Designing a minibinder against a phenylalanine loop on a polyketide cyclase

The target is a polyketide cyclase from Pseudomonadota, and the binder is a helical minibinder of 75 residues. The chains are given first, because every residue number below refers to them.

Target sequence: MFLRRSSAALVLGISATAFAQSPAPTAAQRALIDLHYSAYGVAGDAAKIFPQTTTPDFQSCGANGSDCQGREPLAGQLGGIKKGLPDMKWEVLEVIAAGDRIIVRGQGSGTPAGPFFGVPHTGRSFKVMSIDIHTLRDGKIAYTHHLEDWAGAIRQLTGQPGH

Starting binder sequence: MSLTLEEVRRILREEYLEALEEVLESGEGDLNEVWREGERFVDSSDLSEAEKDELREVIVRLWMRVFAAKLRREQ

Co-folded model of the target and the binder:
Amino acid sequence: MFLRRSSAALVLGISATAFAQSPAPTAAQRALIDLHYSAYGVAGDAAKIFPQTTTPDFQSCGANGSDCQGREPLAGQLGGIKKGLPDMKWEVLEVIAAGDRIIVRGQGSGTPAGPFFGVPHTGRSFKVMSIDIHTLRDGKIAYTHHLEDWAGAIRQLTGQPGH
Amino acid sequence: MSLTLEEVRRILREEYLEALEEVLESGEGDLNEVWREGERFVDSSDLSEAEKDELREVIVRLWMRVFAAKLRREQ
């Protein structure tokens, strides 16, 4: 009986400490992330920003590590997307640091100026959540796993309600 | 006789992406029709639904790459 109560007290103390924390980024890591994602809004210049935030051998890949693009193709792709989404925003919602890995939960949004994602132009907007898992090297992003809810974006643009 | 996940992924990189790029380069055809063909190919496979969902993400990711290139060329 006494050992149970002592064990419960110790568990509560340890459990409160263990549950309280997600690893926070350092100030340098947060500044890197903020600069990197500033390239994604319409005012951003990815061709200018990515050399400051990524390694020369940077790869951005799909969720399973496939279909990778380097720094310059990614900047070009983003430039094309912004022409289709002239109000494009990308908002950093959460930054979690774990050693040389940084996880970013973000939200991309925009209103297509014409046909987009195979959907005719209707004036509808979309918001999608994304997850990026970055691997840092020498204070810069060397590798990204990228996941985005494209199916959700398509549903919103076709007029189906989000849940 | 059924294709593996890796074989289907390779076909998407080699045939589906090439078809998208041909529409872009020639200015003839329809990127959306190529997308629908890619989805039908994946849908008809013997893969699990989880594997098909992974491949549907690849289909959209490759399509977006070519679509963004099309938008860049429009001045």

The chemical problem is that this site is mixed. On the target, F116 and F117 sit in a loop near W150 and I154, a greasy, aromatic patch that calls for nonpolar partners. Close by are polar N64 and S66 and acidic D67. Another side is a helix with G76, G80 and I81, where small glycines leave little side chain to grip, followed by basic K83. A binder must cover the phenylalanines while satisfying the polar groups around them. The starting design did this mostly with helix 3, helped by W35 on helix 2. The effects on binding described here, like the structures themselves, are computed estimates that no experiment has tested.

The first candidate carried W63Y, F67L and R72Q, all on helix 3. The modeled complex suggests that this combination, versus the starting design, loosens binding to the target. Y63 kept W63's contact with target F117, while L67 moved from F116 to F117. R72 had hydrogen-bonded through its side chain to the backbone of G76 and packed against G76 and G80; Q72 kept only a backbone hydrogen bond to K83. The shorter, uncharged Q72 may explain part of the loss. The starting design remained the running best.

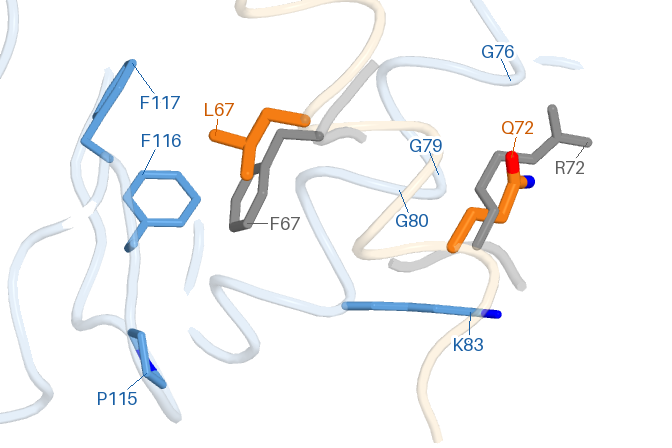
R72Q and F67L near target residues G76, G79, G80, K83, P115, F116 and F117, with old side chains gray, new ones orange and the target blue. Here and below, any dashes link polar atoms that lie close in one sampled model; a bond that most other predictions lack is treated as absent in the text.

The next candidate combined E54Q, F67V and R72L. Variant E54Q, F67V, R72L, scored against the target: a large predicted loss in affinity. In the running best, E54 hydrogen-bonded to N64, F67 covered F116, and R72 held G76. The model found no dependable placement for the variant, so its new contacts cannot be read. V67 is smaller than phenylalanine and has no ring, which may have left F116 poorly covered. The mutations were not kept.

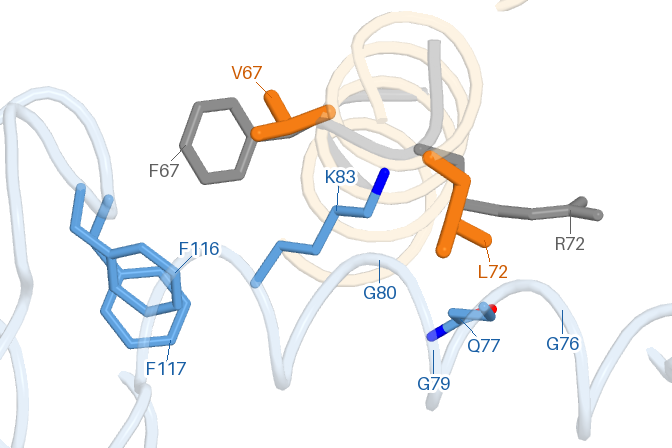
R72L and F67V, laid onto the earlier design's pose, near target residues G76, Q77, G79, G80, K83, F116 and F117.

R61E, L62N and F67I came next, again on helix 3. Relative to the running best, this set was predicted to weaken the association with the target greatly. R61 had used its side chain to hydrogen-bond to the backbone of S60 and D67, L62 had touched D67, and F67 had covered F116. The variant's docking was too uncertain to show what replaced them. R61E reverses a charge close to acidic D67, so repulsion is a likely contributor. The starting design stayed in place.

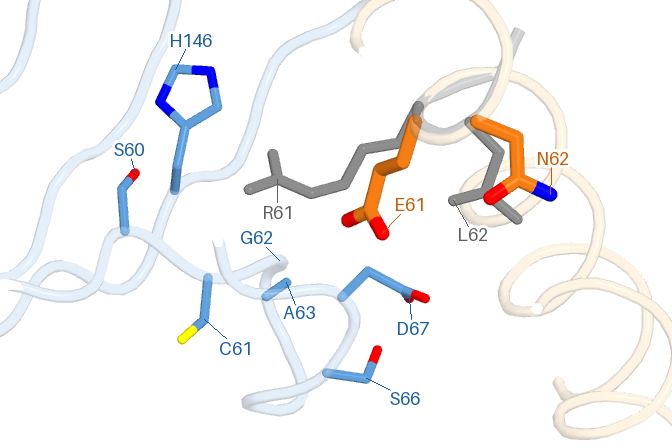
R61E and L62N, laid onto the earlier design's pose, near target residues S60, C61, G62, A63, S66, D67 and H146.

Another candidate paired R9Y on helix 1 with R61A and M64I on helix 3. The modeled complex suggests that these mutations, versus the running best, loosen binding to the target by a wide margin. R9 had only grazed N64 and S66, whereas R61 gripped the backbone of S60 and D67 and M64 packed against I81 and F117. No trustworthy arrangement emerged for the variant. A61 has no side chain capable of R61's hydrogen bonds, a plausible part of the loss. Nothing was carried forward.

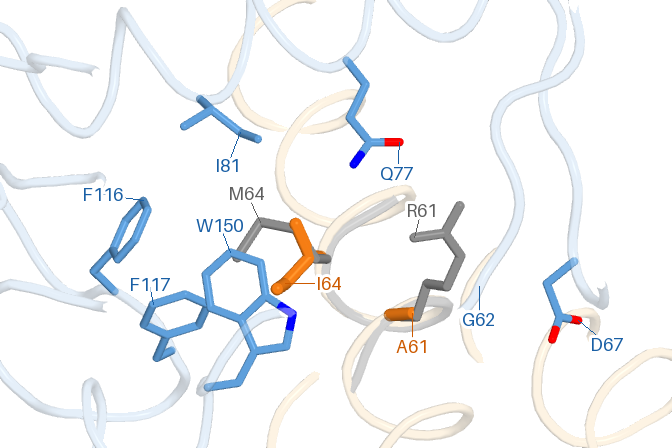
M64I and R61A, laid onto the earlier design's pose, near target residues G62, D67, Q77, I81, F116, F117 and W150.

The following candidate had L62F, R65P and E74L. Variant L62F, R65P, E74L, scored against the target: a large loss in predicted affinity. L62 had rested on D67, R65 had hydrogen-bonded to the D67 backbone and packed against Q69, and E74 had made a backbone hydrogen bond to K83. The variant's position on the target could not be settled. Proline tends to disrupt a helix, so R65P in the middle of helix 3 is a reasonable suspect. The running best was unchanged.

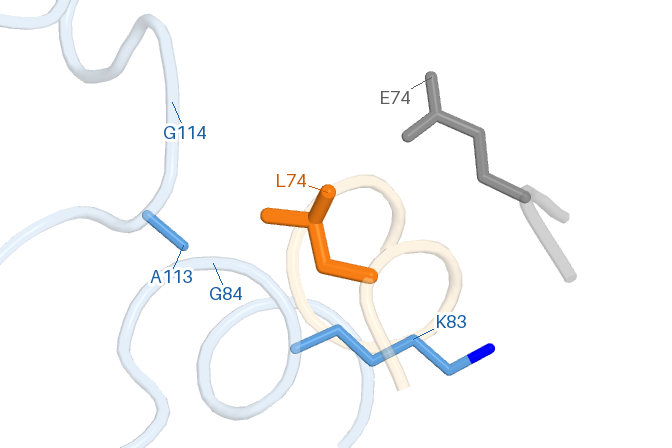
E74L, laid onto the earlier design's pose, near target residues K83, G84, A113 and G114.

R61L, L62V and M64F were then tried together. Relative to the running best, they were predicted to weaken the association with the target severely. R61 had bound the backbone of S60 and D67, L62 had touched D67, and M64 had filled space between I81 and F117. The replacements' contacts were left unresolved. L61 is nonpolar and cannot supply R61's hydrogen bonds, which may have mattered here. The starting design was retained.

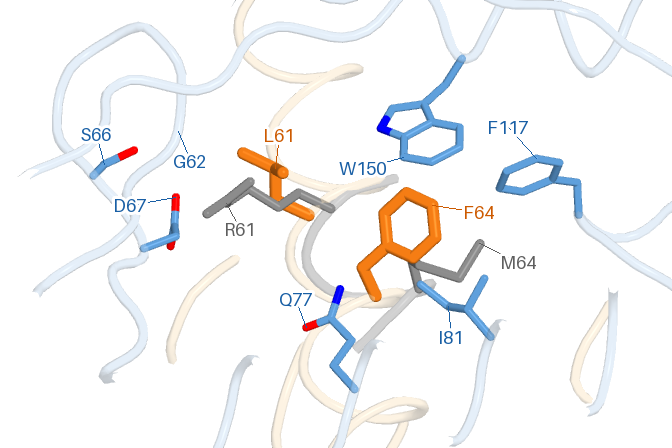
M64F and R61L, laid onto the earlier design's pose, near target residues G62, S66, D67, Q77, I81, F117 and W150.

Next came E54N, L62Y and R65F. The modeled complex suggests that this trio, versus the running best, greatly loosens binding to the target. The original E54 bonded to N64, L62 lay against D67, and R65 reached the D67 backbone and Q69. The model was not confident about where the variant sat. F65 cannot make R65's side-chain hydrogen bond, a possible reason for some of the drop. The mutations were set aside.

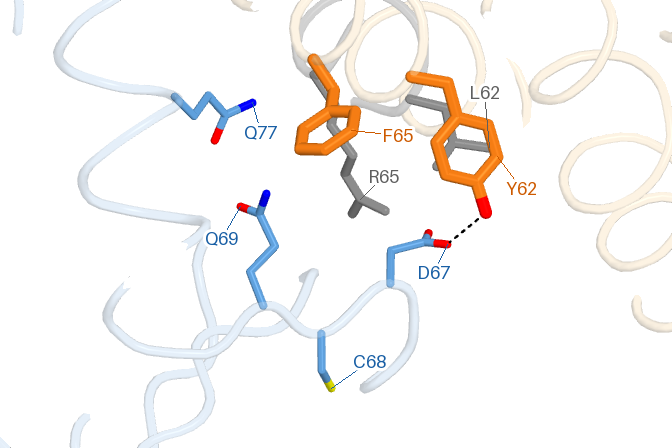
R65F and L62Y near target residues D67, C68, Q69 and Q77.

The candidate after that carried R65S, L71F and R72I. Variant R65S, L71F, R72I, scored against the target: a large predicted loss in affinity. R65 had held the D67 backbone, L71 had packed against G80 and F116, and R72 had held the G76 backbone. The variant gave no reliable interface to compare. I72 is nonpolar, so it could not restore R72's side-chain hydrogen bond, which may have contributed. The starting design was still the running best.

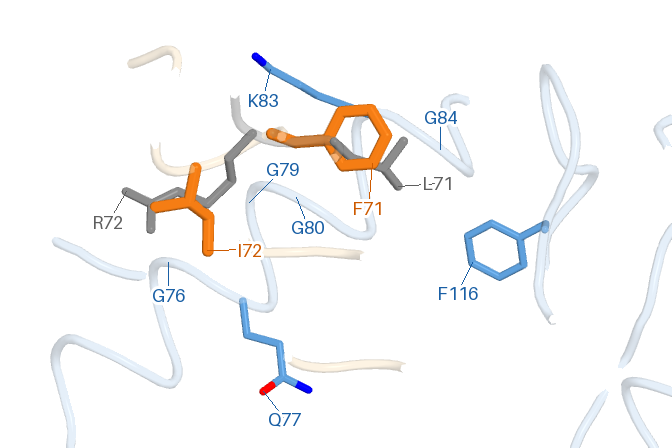
L71F and R72I, laid onto the earlier design's pose, near target residues G76, Q77, G79, G80, K83, G84 and F116.

R61Y, M64D and L71F followed. Relative to the running best, the set was predicted to weaken the association with the target strongly. R61 had anchored to the backbone of S60 and D67, M64 had packed against I81 and F117, and L71 had covered G80 and F116. How the new side chains met the target remained unclear. M64D places a charge where nonpolar I81 and F117 had a nonpolar partner, a likely source of trouble. None of the three was kept.

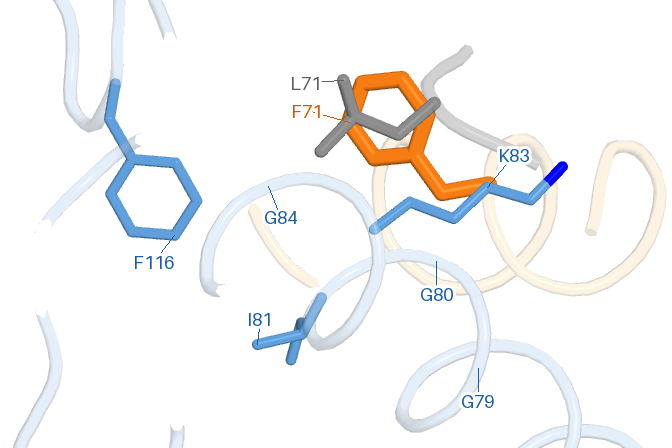
L71F, laid onto the earlier design's pose, near target residues G79, G80, I81, K83, G84 and F116.

Another candidate changed L62R, R65K and R72W. The modeled complex suggests that these mutations, versus the running best, loosen binding to the target heavily. L62 had touched D67, R65 had bonded to its backbone, and R72 had held G76. The variant's pose was too doubtful to interpret. K65 keeps the positive charge, but W72 gives up the one at 72 and adds bulk, which may suit that spot poorly. The starting design stood.

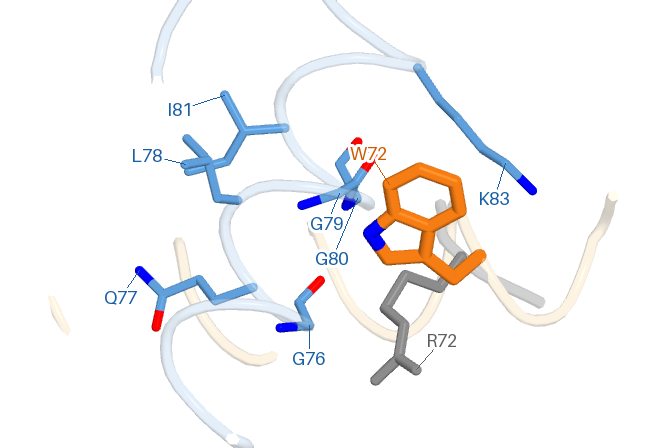
R72W, laid onto the earlier design's pose, near target residues G76, Q77, L78, G79, G80, I81 and K83.

The next set was M64T, F67W and L71E. Variant M64T, F67W, L71E, scored against the target: a large loss in predicted affinity. These three positions had formed much of the nonpolar cover, with M64 on I81 and F117, F67 on F116, and L71 on G80 and F116. No firm placement was found for the replacements. L71E puts a charge where leucine had met F116, a probable mismatch. The running best did not change.

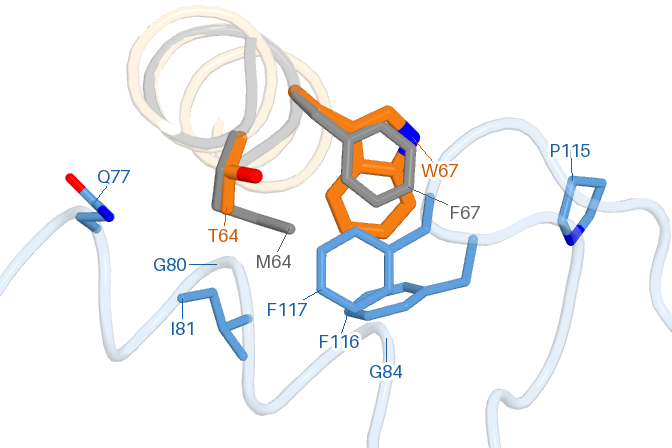
M64T and F67W, laid onto the earlier design's pose, near target residues Q77, G80, I81, G84, P115, F116 and F117.

E57Q, V60H and L71M were introduced together on helix 3. Relative to the running best, they were predicted to strengthen the association with the target, and all three were carried forward. Q57 packed against L147, which E57 had only brushed. V60 had met W150 alone; H60 also reached F117 and A151. M71 kept G80 but exchanged F116 for K83 and G84. Elsewhere, R13 gained a hydrogen bond to S66 and N32 one to the G118 backbone, while R72 lost its hydrogen bonds to G76 and K83. The larger, aromatic H60 may have helped, though the set was not separated.

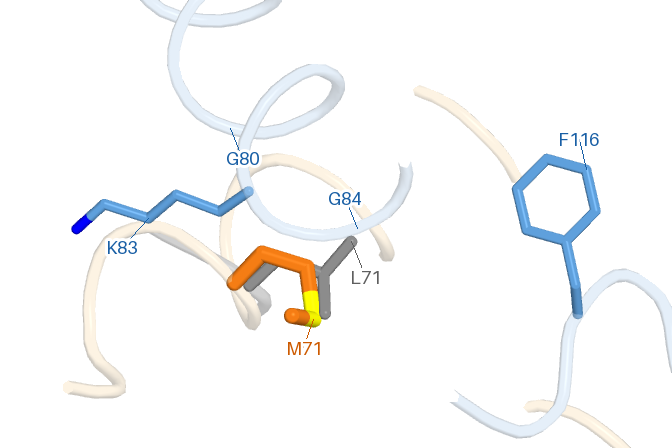
L71M near target residues G80, K83, G84 and F116.

On this new running best, the next candidate made W35F on helix 2, with W63F and E74D on helix 3. The modeled complex suggests that the trio, versus the running best, tightens binding to the target, so it was kept. F35 held F117 and I154 but let go of G118; F63 held F117 but let go of F116. D74 lost E74's faint touch on K83. N32 gained contact with P115 and a hydrogen bond to the F117 backbone. Phenylalanine is smaller than tryptophan yet still aromatic, which may have let the loop be held more closely.

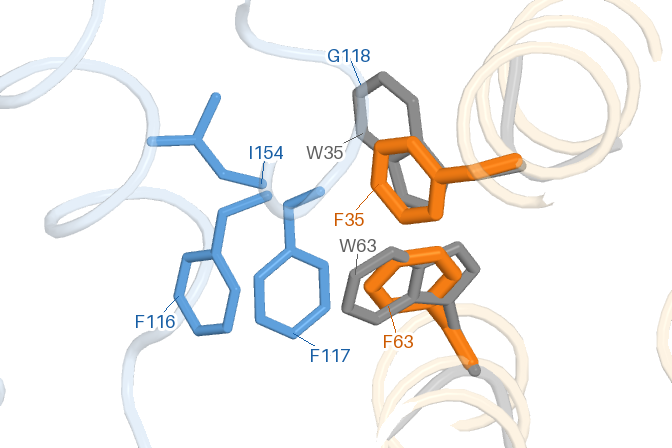
W35F and W63F near target residues F116, F117, G118 and I154.

V42I on helix 2, A68G on helix 3 and Q75N in the loop after it were then added. Variant V42I, A68G, Q75N, scored against the target: a predicted gain in affinity. It became the running best. Position 42 touched nothing on the target before or after, and G68 merely skimmed Q77, G80 and I81, where A68 had packed. N75 settled against K83. R61 exchanged its bond to the S60 backbone for hydrogen bonds to N64 and S66 and a salt bridge with D67, while E54 lost N64. The opposite charges of R61 and D67 may account for some of the gain, but no single mutation can be credited.

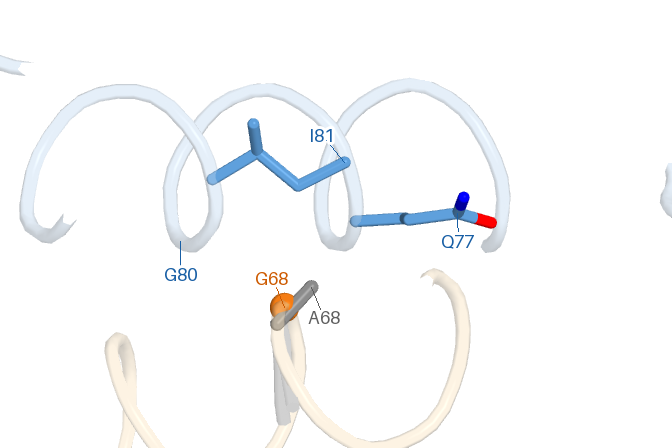
A68G near target residues Q77, G80 and I81.

R13E on helix 1, F35Y on helix 2 and R72E on helix 3 came next. Relative to the running best, they were predicted to weaken the association with the target greatly. R13 had bonded to S66 and formed a salt bridge with D67; E13 made no steady contact. Y35 left F117 and I154 for A27, and E72 left G76 for a glancing touch on Q52. The whole binder had shifted. Reversing R13's charge beside acidic D67 probably contributed. The mutations were dropped.

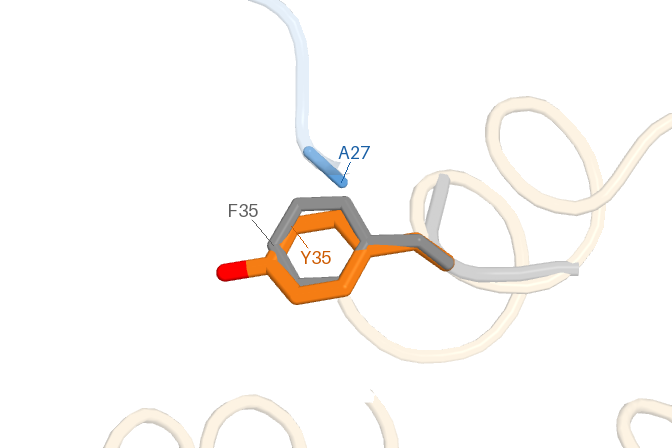
F35Y near target residue A27, with the old binder laid onto the new pose.

The following candidate had F35T, L62E and N75D. The modeled complex suggests that this set, versus the running best, loosens binding to the target by a large amount. F35 had packed against F117 and I154, L62 had skirted D67, and N75 had rested on K83. The variant's interface could not be pinned down. L62E adds negative charge near D67, a plausible cost. The running best held.

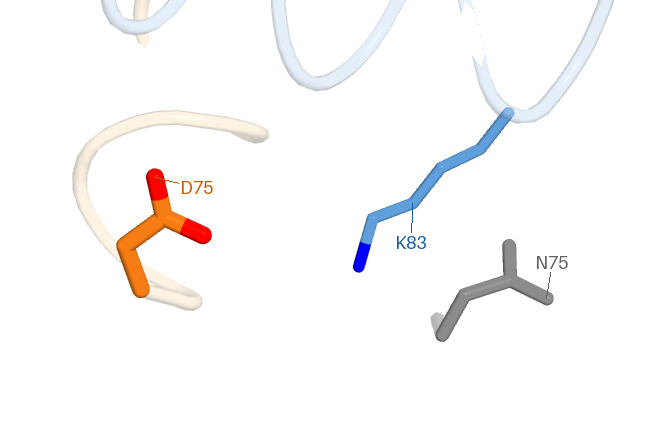
N75D, laid onto the earlier design's pose, near target residue K83.

F35V, R65H and N75L were tested next. Variant F35V, R65H, N75L, scored against the target: a large predicted loss in affinity. F35 had covered F117 and I154, R65 had packed against Q69, and N75 had met K83. The model offered no pose firm enough to trace their replacements. V35 is smaller and lacks the aromatic ring, so weaker cover of F117 is a fair inference. The mutations were not carried on.

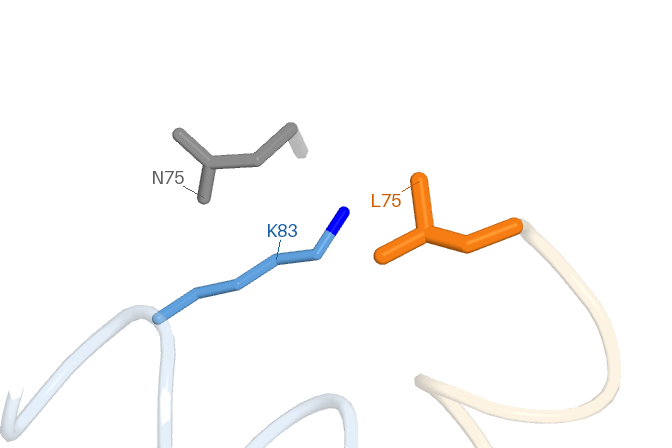
N75L, laid onto the earlier design's pose, near target residue K83.

Another candidate joined R13T on helix 1 to R61K and F63L on helix 3. Relative to the running best, the set was predicted to weaken the association with the target sharply. R13 and R61 had both paired with D67 and bonded to S66, R61 had also reached N64, and F63 had packed against F116 and F117. The new contacts stayed uncertain. T13 is uncharged and cannot keep R13's salt bridge, which may be part of the reason. The running best was left as it was.

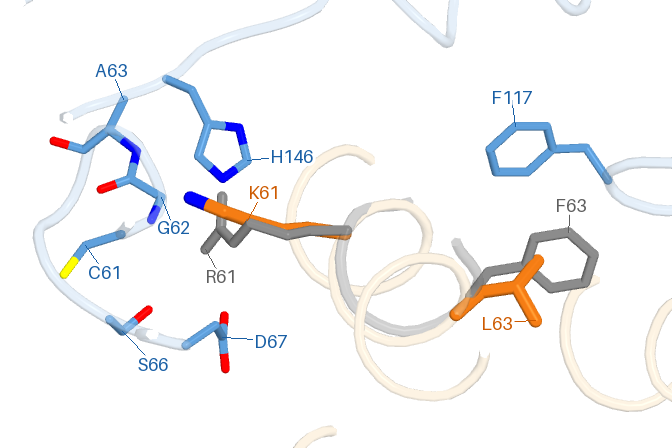
R61K and F63L, laid onto the earlier design's pose, near target residues C61, G62, A63, S66, D67, F117 and H146.

N32F and R36M on helix 2 were combined with F63I on helix 3. The modeled complex suggests that they, versus the running best, loosen binding to the target greatly. The side chain of N32 had hydrogen-bonded to the backbone of F116, F117 and G118, R36 had done the same to G118, and F63 had packed against both phenylalanines. No convincing placement was recovered. F32 and M36 cannot make those side-chain hydrogen bonds, a likely contributor. The mutations were rejected.

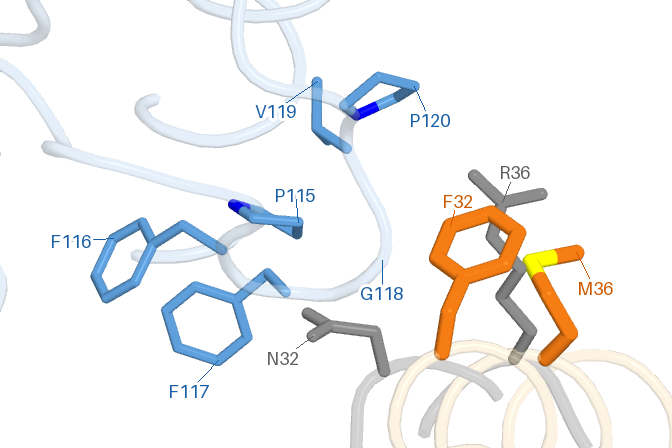
N32F and R36M, laid onto the earlier design's pose, near target residues P115, F116, F117, G118, V119 and P120.

The overall best was therefore the candidate that added V42I, A68G and Q75N to the two earlier sets of gains. It was predicted to bind far better than the starting design, with a confidently modeled interface.

Final binder sequence: MSLTLEEVRRILREEYLEALEEVLESGEGDLNEVFREGERFIDSSDLSEAEKDELRQVIHRLFMRVFGAKMRRDN

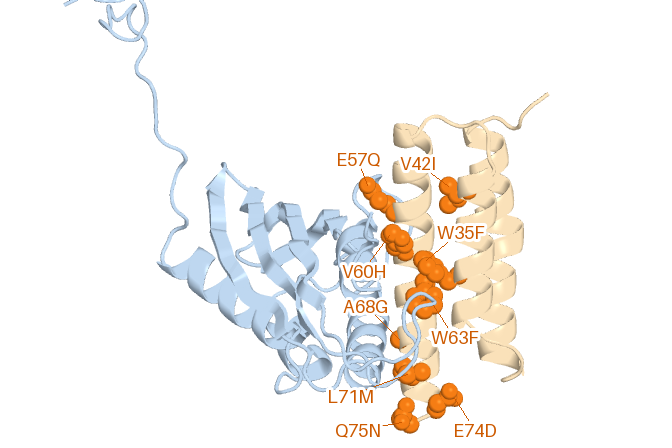
The whole final complex, with the target pale blue, the binder pale orange and the side chains that differ from the start shown as orange spheres.

What the predictions favor is a binder that treats the two halves of this site differently. Around F116 and F117, they favor phenylalanine at binder positions 35, 63 and 67, with methionine at 64 and histidine at 60. Every other replacement tried at 35, 63, 64 or 67 belonged to a losing set, including smaller nonpolar ones, though always in company. The loop's backbone wants hydrogen-bonding side chains, which N32 and R36 supply.

Near N64, S66 and D67, the predictions favor arginine at 13 and 61. Even R61K fell in a losing set, so positive charge alone may not be enough, and negative charge there is best avoided. Along the glycine-bearing helix, methionine at 71 belonged to a gain, while phenylalanine and glutamate there belonged to losses. R65 and R72 are safest left alone, as is L62 despite its slight contact. N75 beside K83 came with a gain, and neither aspartate nor leucine there did. Because mutations were always tested in threes, these remain leads for single-mutation tests, not settled rules.